A leucine lies exposed on a strand of the bacterial large ribosomal subunit protein bL21, a greasy spot with a glutamate close by on either side. It belongs to the surface that this antibody Fv is designed to cover.

Target sequence: MYAIVRNGGRQHKVAVGDILDIDLVSEEVGGTVNLQPLLVVDGDKVTSDTKGLQKVTVAAEVLGESKGPKIRIMKYKNKTGYKKRQGHRQRYTQVKVTGIES

Starting design: VH: QVQLQQSGPRLVRPSQTLSLTCAISGDSINGGYRLWSWIRQSPSRGLEWLGRTYPYGKQSNYYAVSVKSRITVNPDTSRNQFTLQLNSVTPEDTALYYCARGGDDPSSMFSFAYWGQGTLVTVSS VL: QSALTQPASVSGSPGQSITISCTGTSSNIGSNILVSWYQQHPDKAPKVLLYDVSERPSGVSSRFSGSKSGNTASLTISGLQAEDQADYHCSSRAKNGEWVFGGGTKLTVL

A model of the two together, with the target as the first chain:
């Protein structure tokens, strides 16, 4: 059994035990969050309709904060051509899927 | 390589504070994905989780409801150790006390993979 | 009183398989709640055998397997060996965020 979930403009294929990065949430380590299902596949049974998906819960457990790949941000200050390179990493909440239930 | 070494008194009088220390070697207490717990074991109640600290980033502590009013778990990053303080003890707090850490990676974080050697604490007059 | 119920004892002969059950409520071992199992020999600290119902940490024999159905988790030990004689504890993290343990099962290898 697996689900396709949407978070932060991204889609993820998930099964119980899978770890993924989602947009930051306020829940502490060990807290529970629900992920929005777009599709659930259980053997030959596929649930993709709005009414069927409203009955689905994709539960996940917060593991902590993580950072994505480091990227460089170029900053320019006034018209003198000054530039400054600054490291940046997008912040995420890392979660582990604990259940997919309908 | 990861070792948890416990220390503290083995006899505590009723109404006093039980204090135990767990010293960590082969790891850093403030590493990510590391939950540091105190667990006790007695013949009457079996294994009983008391509380944990997560000192990485914003420190997060969480305690069992049964002891929440009496317990403090404090990390000490400078000494690479964490402590248990349990106030107002009674003979029912007599138990074998363990410190424990979760698994090595995020997937096993909420299990207890590493354990101290145990400290038998007797609460008696 | 243990939050999770285990049989007090089980026994088996070398080479056989045995199963230890762990039962609770929907709030402490139900859907969306993952289970760990620990082995404890006399006078030693517990050792994790399984996490996430069925996952084995590195170094744990494939003779240990786990499953969960409804509010009951199961530990199965296949090819029973003398060194498997120990106490076995189940654990889960309940919906309120606390870890709970079973009362433990003493396994005797005959």
């Amino acid at each position: 059994m697996y689900a396709i979930v949407r978070n932060g403009g991204r889609q993820h294929k998930v099964a119980v035990g899978d770890i993924l990065d989602i947009d930051l949430v306020s829940e502490e380590v060990g807290g529970t969050v629900n992920l929005q299902p777009l599709l659930v596949v259980d053997g030959d049974k596929v649930t993709s309709d709005t009414k069927g998906l409203q009955k689905v819960t994709v539960a996940a457990e917060v593991l902590g904060e993580s950072k994505g790949p480091k990227i460089r941000i170029m900053k320019y200050k006034n018209k003198t051509g000054y530039k400054k390179r600054q490291g940046h990493r997008q912040r995420y909440t890392q979660v582990k899927v604990t259940g997919i239930e309908s | 390589q990861v070792q948890l070494q416990q220390s503290g008194p083995r006899l505590v009088r009723p109404s006093q504070t039980l204090s135990l220390t767990c010293a960590i070697s082969g790891d850093s207490i403030n590493g990510g994905y590391r939950l540091w717990s105190w667990i006790r074991q007695s013949p009457s109640r079996g294994l009983e989780w008391l509380g944990r600290t997560y000192p990485y980033g914003k420190q997060s502590n969480y305690y069992a409801v049964s002891v929440k009013s009496r317990i403090t778990v404090n990390p000490d990053t400078s000494r690479n150790q964490f402590t248990l303080q349990l106030n107002s003890v009674t003979p029912e707090d007599t138990a074998l006390y363990y410190c424990a850490r979760g698994g090595d990676d995020p997937s096993s974080m909420f299990s207890f993979a590493y354990w101290g050697q145990g400290t038998l604490v007797t609460v008696s007059s | 009183q243990s939050a999770l119920t285990q049989p007090a004892s089980v026994s088996g002969s070398p080479g056989q398989s045995i199963t230890i059950s762990c039962t609770g409520t929907s709030s402490n071992i139900g859907s969306n709640i993952l289970v760990s199992w620990y082995q404890q020999h006399p006078d030693k600290a517990p050792k994790v055998l399984l996490y996430d119902v069925s996952e084995r940490p590195s170094g744990v024999s494939s003779r240990f397997s786990g499953s969960k159905s409804g509010n009951t988790a199961s530990l199965t030990i296949s090819g029973l060996q003398a060194e498997d004689q120990a106490d076995y504890h189940c654990s889960s993290r309940a919906k309120n965020g606390e870890w709970v343990f079973g009362g433990g099962t003493k396994l005797t290898v005959l």

Nothing here is measured: the complexes are predicted structures, and each effect on binding is read from how the modelled interface scores. Residues are numbered sequentially along each chain, not by an antibody convention.

The leucine is target Leu63, and the site extends from it to a loop bearing Glu28 and Val29 and to a strand running from Gln94 to Glu101. Each mutant is made from the template, the best design so far, which at first is the starting design.

## Mutant 1: across the heavy-chain loops

The replacements are heavy-chain Tyr33→Ser, Ser60→Ile and Met109→Pro. Tyr33, in CDR-H1, lies against target Leu63 and Gln94 and hydrogen-bonds to the latter. Ser60, in CDR-H2, hydrogen-bonds to target Glu28, and Met109, in CDR-H3, rests on Leu63.

Predicted binding is much weaker, and no reliable complex emerges. Uncovering Leu63 may contribute, but the three effects cannot be separated.

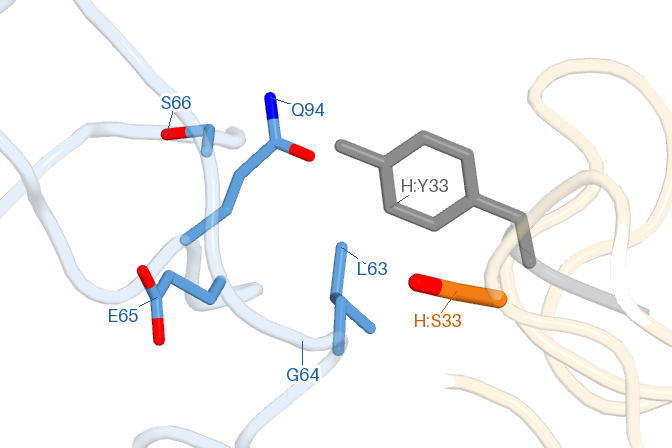
Heavy-chain Tyr33→Ser is overlaid on the template's pose near target Leu63 and Gln94, with the old side chain gray, the new one orange and target residues blue. Dashes in these pictures mark polar contacts in a single prediction; the text follows the consensus of the predictions, so the two can differ.

## Mutant 2: aromatic side chains

Heavy-chain Tyr54→Phe alters a CDR-H2 ring that leans on target Val29, and light-chain Leu34→Trp enlarges a CDR-L1 residue touching target Thr98.

The pair scores below the template, with an uncertain binding position. Tryptophan may be too bulky, or the tyrosine hydroxyl may matter.

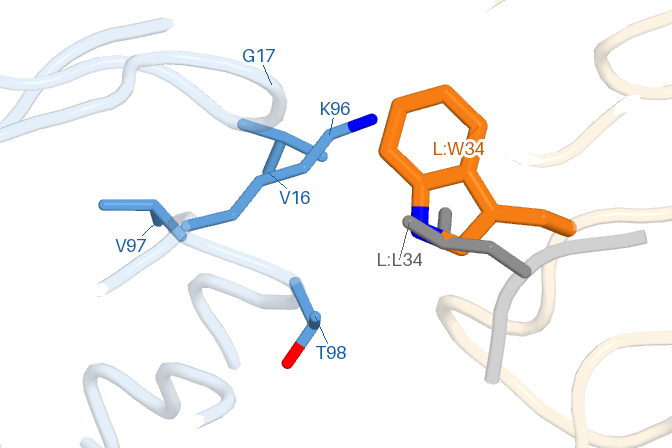
Light-chain Leu34→Trp is shown with target Val16, Lys96 and Thr98.

## Mutant 3: the first loop of each chain

Heavy-chain Leu35→Lys accompanies light-chain Ser31→Thr. The leucine only grazes target Val29, while the serine sits against target Glu101 and hydrogen-bonds to it.

Together they are predicted to impair binding severely. With no dependable structure, a poorly accommodated charge or methyl group is only a guess.

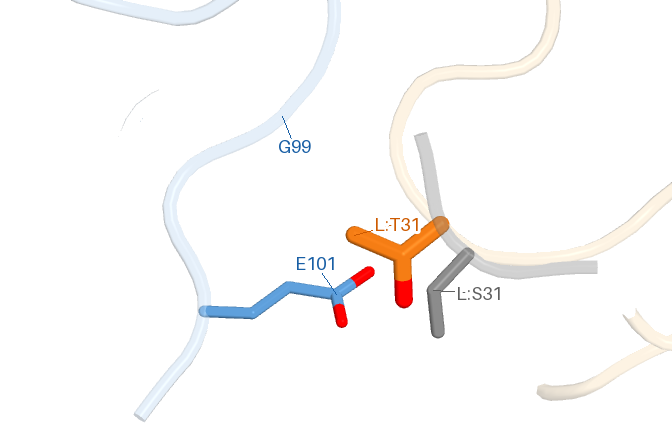
Light-chain Ser31→Thr is overlaid on the template's pose beside target Gly99 and Glu101.

## Mutant 4: serine, proline and arginine

This mutant combines heavy-chain Ser60→Asn and Pro106→Ser with light-chain Arg93→Tyr. Ser60 bonds to target Glu28, and Pro106, in CDR-H3, brushes target Ile19, Leu63 and Gln94. Arg93, in CDR-L3, forms a salt bridge with target Glu61 and lies on target Gly30, hydrogen-bonding to its backbone.

The combination scores far below the template and cannot be placed confidently. Tyrosine cannot supply the salt bridge, a plausible part of the cost.

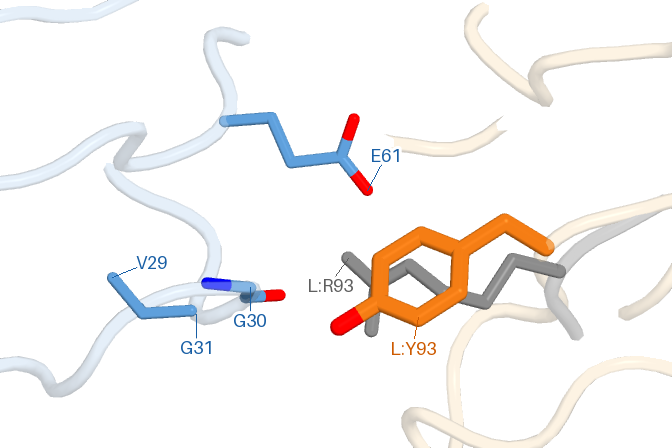
Light-chain Arg93→Tyr is overlaid on the template's pose near target Gly30 and Glu61.

## Mutant 5: within CDR-H2

Heavy-chain Arg52→Tyr and Tyr54→Phe both concern target Val29: the arginine hydrogen-bonds to its backbone, and the tyrosine presses against it.

Predicted binding is far weaker, and the pose is unresolved. Mutant 2 shares Phe54 and loses less, which casts suspicion on the arginine replacement without isolating it.

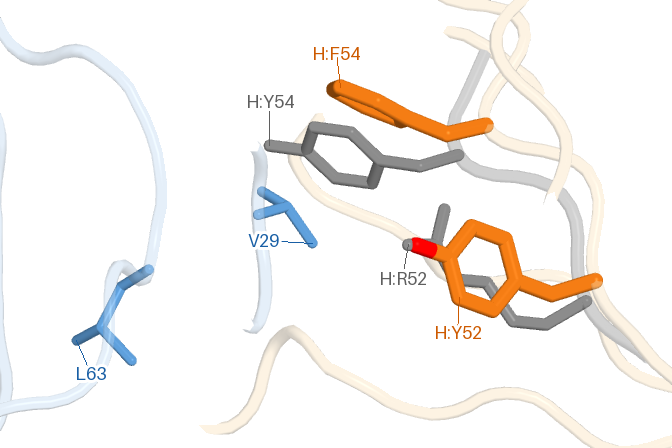
Heavy-chain Arg52→Tyr and Tyr54→Phe are overlaid on the template's pose by target Val29 and Leu63.

## Mutant 6: the second loop of each chain

Heavy-chain Tyr54→Leu changes the ring beside target Val29, and light-chain Asp52→Gly changes the CDR-L2 residue that forms a salt bridge with target Lys96.

These replacements are predicted to be strongly deleterious. No trustworthy complex results, but leaving the lysine without its countercharge probably contributes.

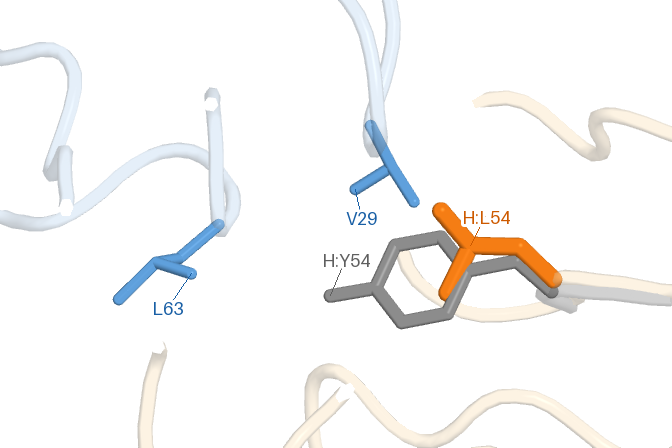
Heavy-chain Tyr54→Leu is overlaid on the template's pose near target Val29 and Leu63.

## Mutant 7: the third loop of each chain

Heavy-chain Ser107→Tyr and Phe110→Asn join light-chain Arg93→Gln. The Ser107 backbone hydrogen-bonds to target Lys96, Phe110 covers target Gly30, Glu61 and Leu63, and Arg93 engages the same Gly30 and Glu61.

The mutant scores far below the template, without a settled pose. Small neutral amides probably substitute poorly for a broad ring and a positive charge.

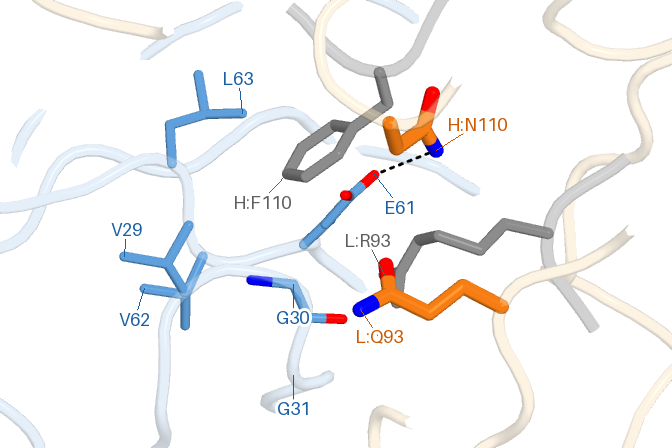
Heavy-chain Phe110→Asn and light-chain Arg93→Gln appear with target Gly30, Glu61 and Leu63.

## Mutant 8: the CDR-H3 methionine

Heavy-chain Met109→Ala, alone, shortens a side chain resting on target Leu63.

Predicted binding is weaker. The new arrangement is uncertain, but alanine is probably too short to cover the leucine.

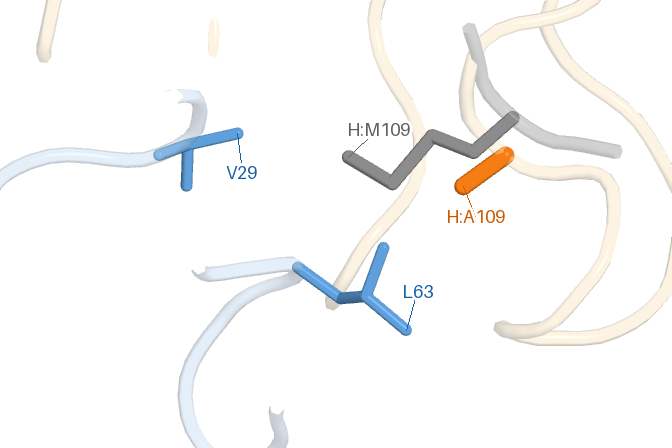
Heavy-chain Met109→Ala is shown beside target Val29 and Leu63.

## Mutant 9: a CDR-L3 glycine

Light-chain Gly97→Arg puts a long, charged side chain at a position with no consistent target contact.

The replacement is predicted to improve binding, and this mutant becomes the template. Arg97 forms a salt bridge with target Glu28 and hydrogen-bonds to the backbone of target Val29. Its reach and charge apparently suit this acidic loop.

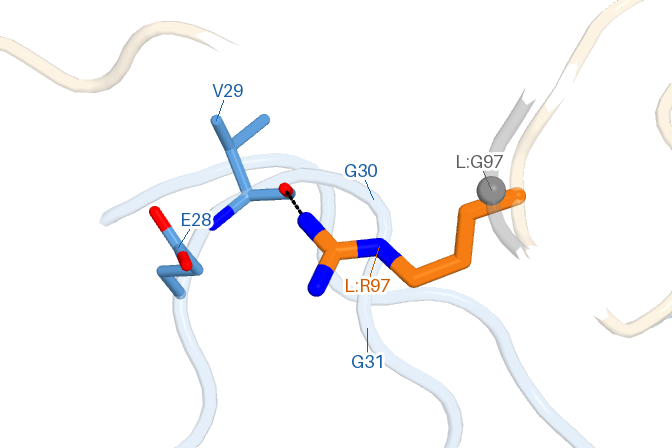
Light-chain Gly97→Arg is shown with target Glu28, Val29 and Gly30.

## Mutant 10: amide to acid

Light-chain Asn32→Asp alters a CDR-L1 residue that nestles against target Ala59 and Gly99 and hydrogen-bonds through its backbone to target Thr98.

Predicted binding is much weaker, with no convincing pose. Since the shape hardly changes, the likely cause is a negative charge close to target Glu101.

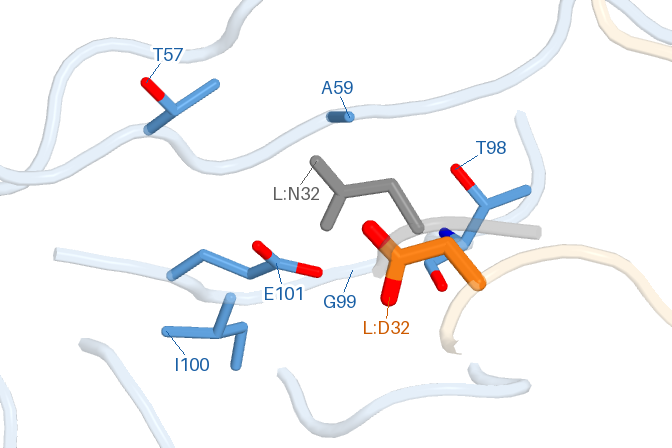
Light-chain Asn32→Asp appears among target Ala59, Thr98, Gly99 and Glu101.

## Mutant 11: two glycines and a glutamate

Heavy-chain Gly32→Gln in CDR-H1 and Gly57→Lys in CDR-H2 come with light-chain Glu55→Lys in CDR-L2. None of the old residues touches the target steadily.

The mutant scores above the template and takes its place. Gln32 hydrogen-bonds to the backbone of target Glu65, Lys55 skims target Gly17, and Lys57 makes no lasting contact. Heavy-chain Phe110 now also reaches target Val29. Added positive charge may complement this glutamate-rich site, though no single replacement can be credited.

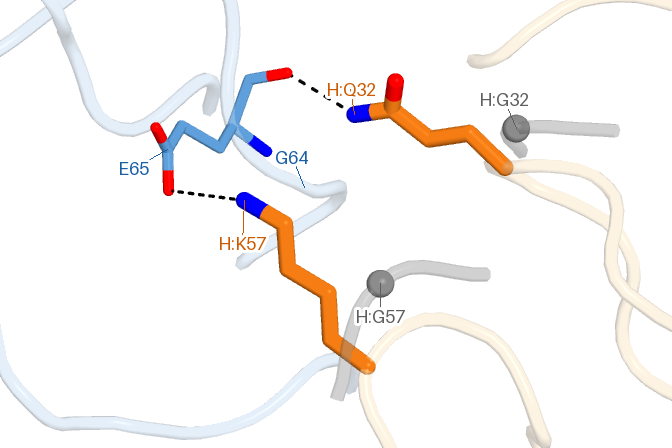
Heavy-chain Gly32→Gln and Gly57→Lys are shown with target Gly64 and Glu65.

## Mutant 12: the CDR-H1 tyrosine

Heavy-chain Tyr33→Thr exchanges one hydroxyl-bearing residue for another. In this template, the tyrosine lies against target Gln94 and hydrogen-bonds to it.

The replacement is predicted to be highly deleterious. Thr33 has no stable target contact, although heavy-chain Pro106 now settles against Gln94. A short side chain apparently cannot span the gap, which also fits the serine in mutant 1.

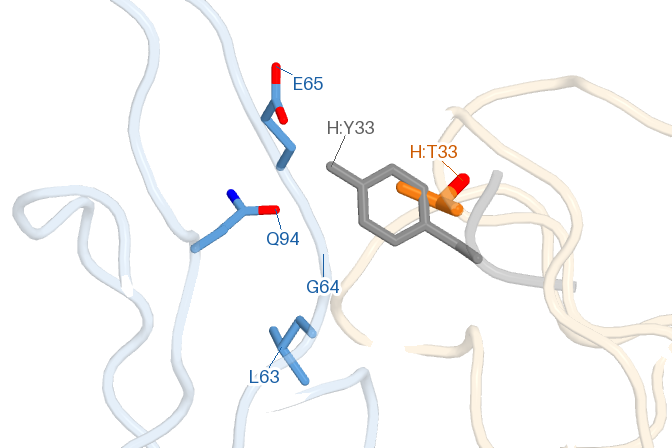
Heavy-chain Tyr33→Thr is shown near target Leu63 and Gln94.

## Mutant 13: around the target loop

Heavy-chain Tyr54→Trp and Ser60→Lys accompany light-chain Arg93→Leu. On the target, the tyrosine touches Val29, the serine Glu28, and the arginine Gly30 and Glu61.

Predicted binding is far weaker, and the complex is poorly defined. All three mutants lacking Arg93 fare badly, suggesting that its salt bridge matters, although each carries other replacements.

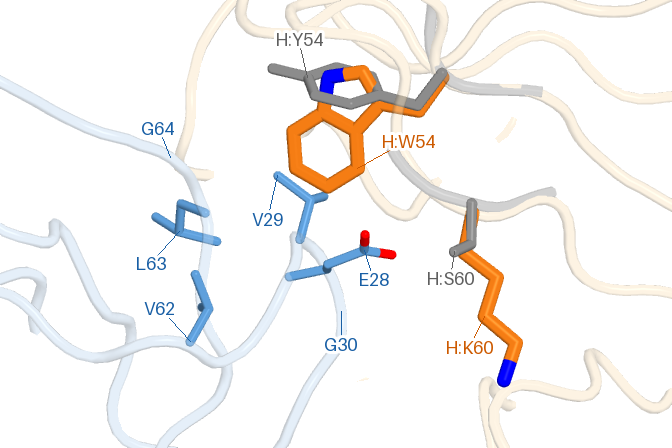
Heavy-chain Tyr54→Trp and Ser60→Lys are overlaid on the template's pose near target Glu28 and Val29.

## Mutant 14: larger polar residues

Heavy-chain Ser60→Tyr and Ser107→Thr alter the residues bonded to target Glu28 and Lys96, respectively. Light-chain Asn32→Tyr replaces an asparagine that now touches target Ala59 and hydrogen-bonds to target Thr98 and Glu101.

The set is predicted to impair binding greatly and gives no reliable pose. Taken with mutant 10, this hints that light-chain position 32 needs a compact, neutral side chain.

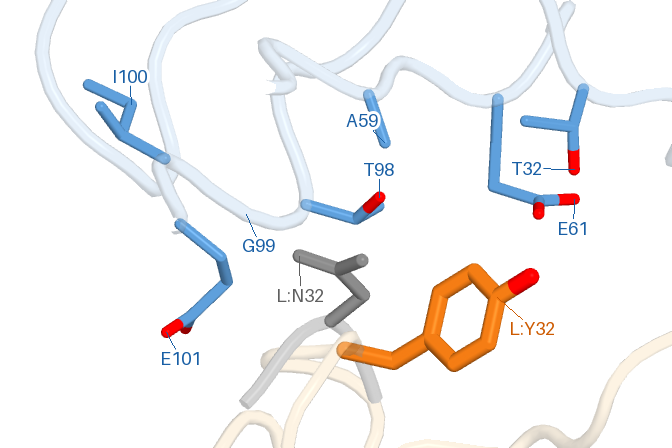
Light-chain Asn32→Tyr appears with target Ala59, Thr98 and Glu101.

## Mutant 15: the methionine revisited

Heavy-chain Met109→Ala returns in the current template, where the methionine still rests on target Leu63.

It again scores below the template. Ala109 makes only glancing contact with the leucine, supporting the idea that length matters here.

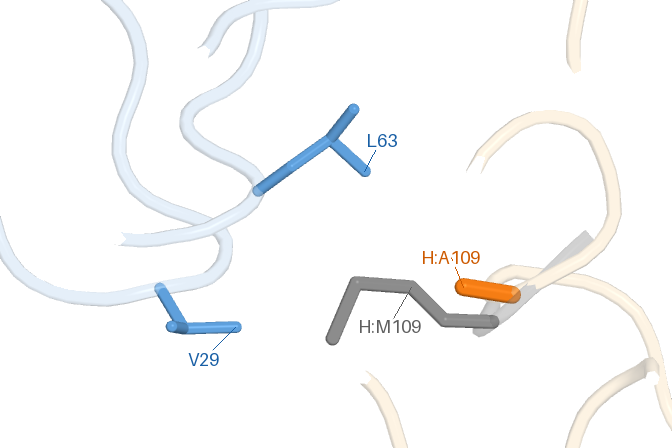
Heavy-chain Met109→Ala is drawn with target Val29 and Leu63.

## Mutant 16: within CDR-H3

Heavy-chain Asp104→Pro and Ser111→Thr change two residues with no persistent target contact.

The pair is predicted to be beneficial and enters the template. Neither new residue engages the target, but heavy-chain Pro106 now rests on target Ile19, while heavy-chain Gln32 loses its bond to target Glu65. These contacts do not clearly explain the gain; a stiffer loop or the removal of a negative charge might.

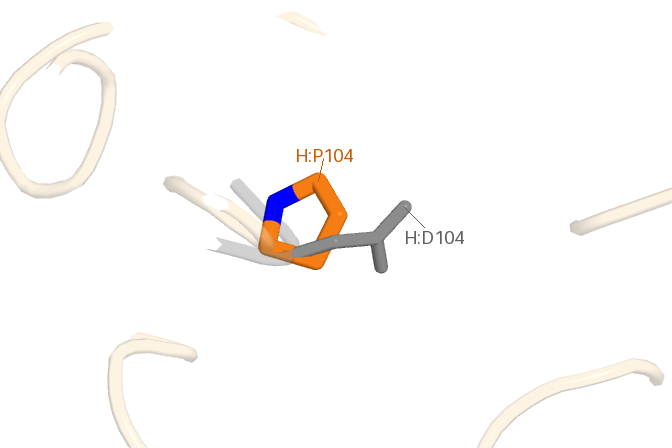
Heavy-chain Asp104→Pro is shown with no target residue near enough to draw.

## The resulting design

Mutant 16 is the best overall, with predicted binding much stronger than at the start and a confidently modelled interface. It carries heavy-chain Gly32→Gln, Gly57→Lys, Asp104→Pro and Ser111→Thr, with light-chain Glu55→Lys and Gly97→Arg.

Final design: VH: QVQLQQSGPRLVRPSQTLSLTCAISGDSINGQYRLWSWIRQSPSRGLEWLGRTYPYKKQSNYYAVSVKSRITVNPDTSRNQFTLQLNSVTPEDTALYYCARGGPDPSSMFTFAYWGQGTLVTVSS VL: QSALTQPASVSGSPGQSITISCTGTSSNIGSNILVSWYQQHPDKAPKVLLYDVSKRPSGVSSRFSGSKSGNTASLTISGLQAEDQADYHCSSRAKNREWVFGGGTKLTVL

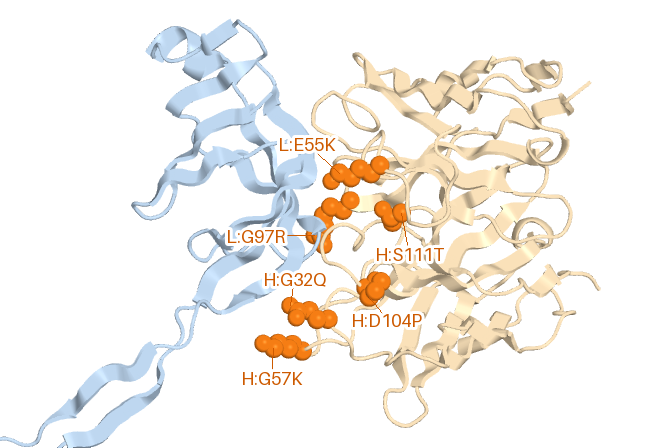
The whole final complex shows the target in pale blue and the binder in pale orange, with side chains that differ from the start as orange spheres.

## What this target wants

From the heavy chain, the predictions favor large nonpolar and aromatic side chains: Met109 and Phe110 over target Leu63, Tyr54 and Phe110 on target Val29, and Tyr33 reaching target Gln94. CDR-H3 also sets Pro106 against target Ile19 and the Ser107 backbone against target Lys96.

From the light chain, they favor complementary charges and compact side chains. Arg93 pairs with target Glu61, Arg97 with target Glu28, and Asp52 with target Lys96. Ser31 and Asn32 hydrogen-bond to target Glu101, while Leu34 covers target Thr98.

The clearest things to avoid, each tested alone, are shortening heavy-chain Tyr33 or Met109 and placing an acid at light-chain position 32. Removing salt bridges or adding bulk to CDR-L1 also looks unfavorable, though that evidence comes from combined replacements. Every predicted gain comes from keeping the established contact residues and changing positions that did not yet steadily touch the target, each time making the binder's net charge more positive.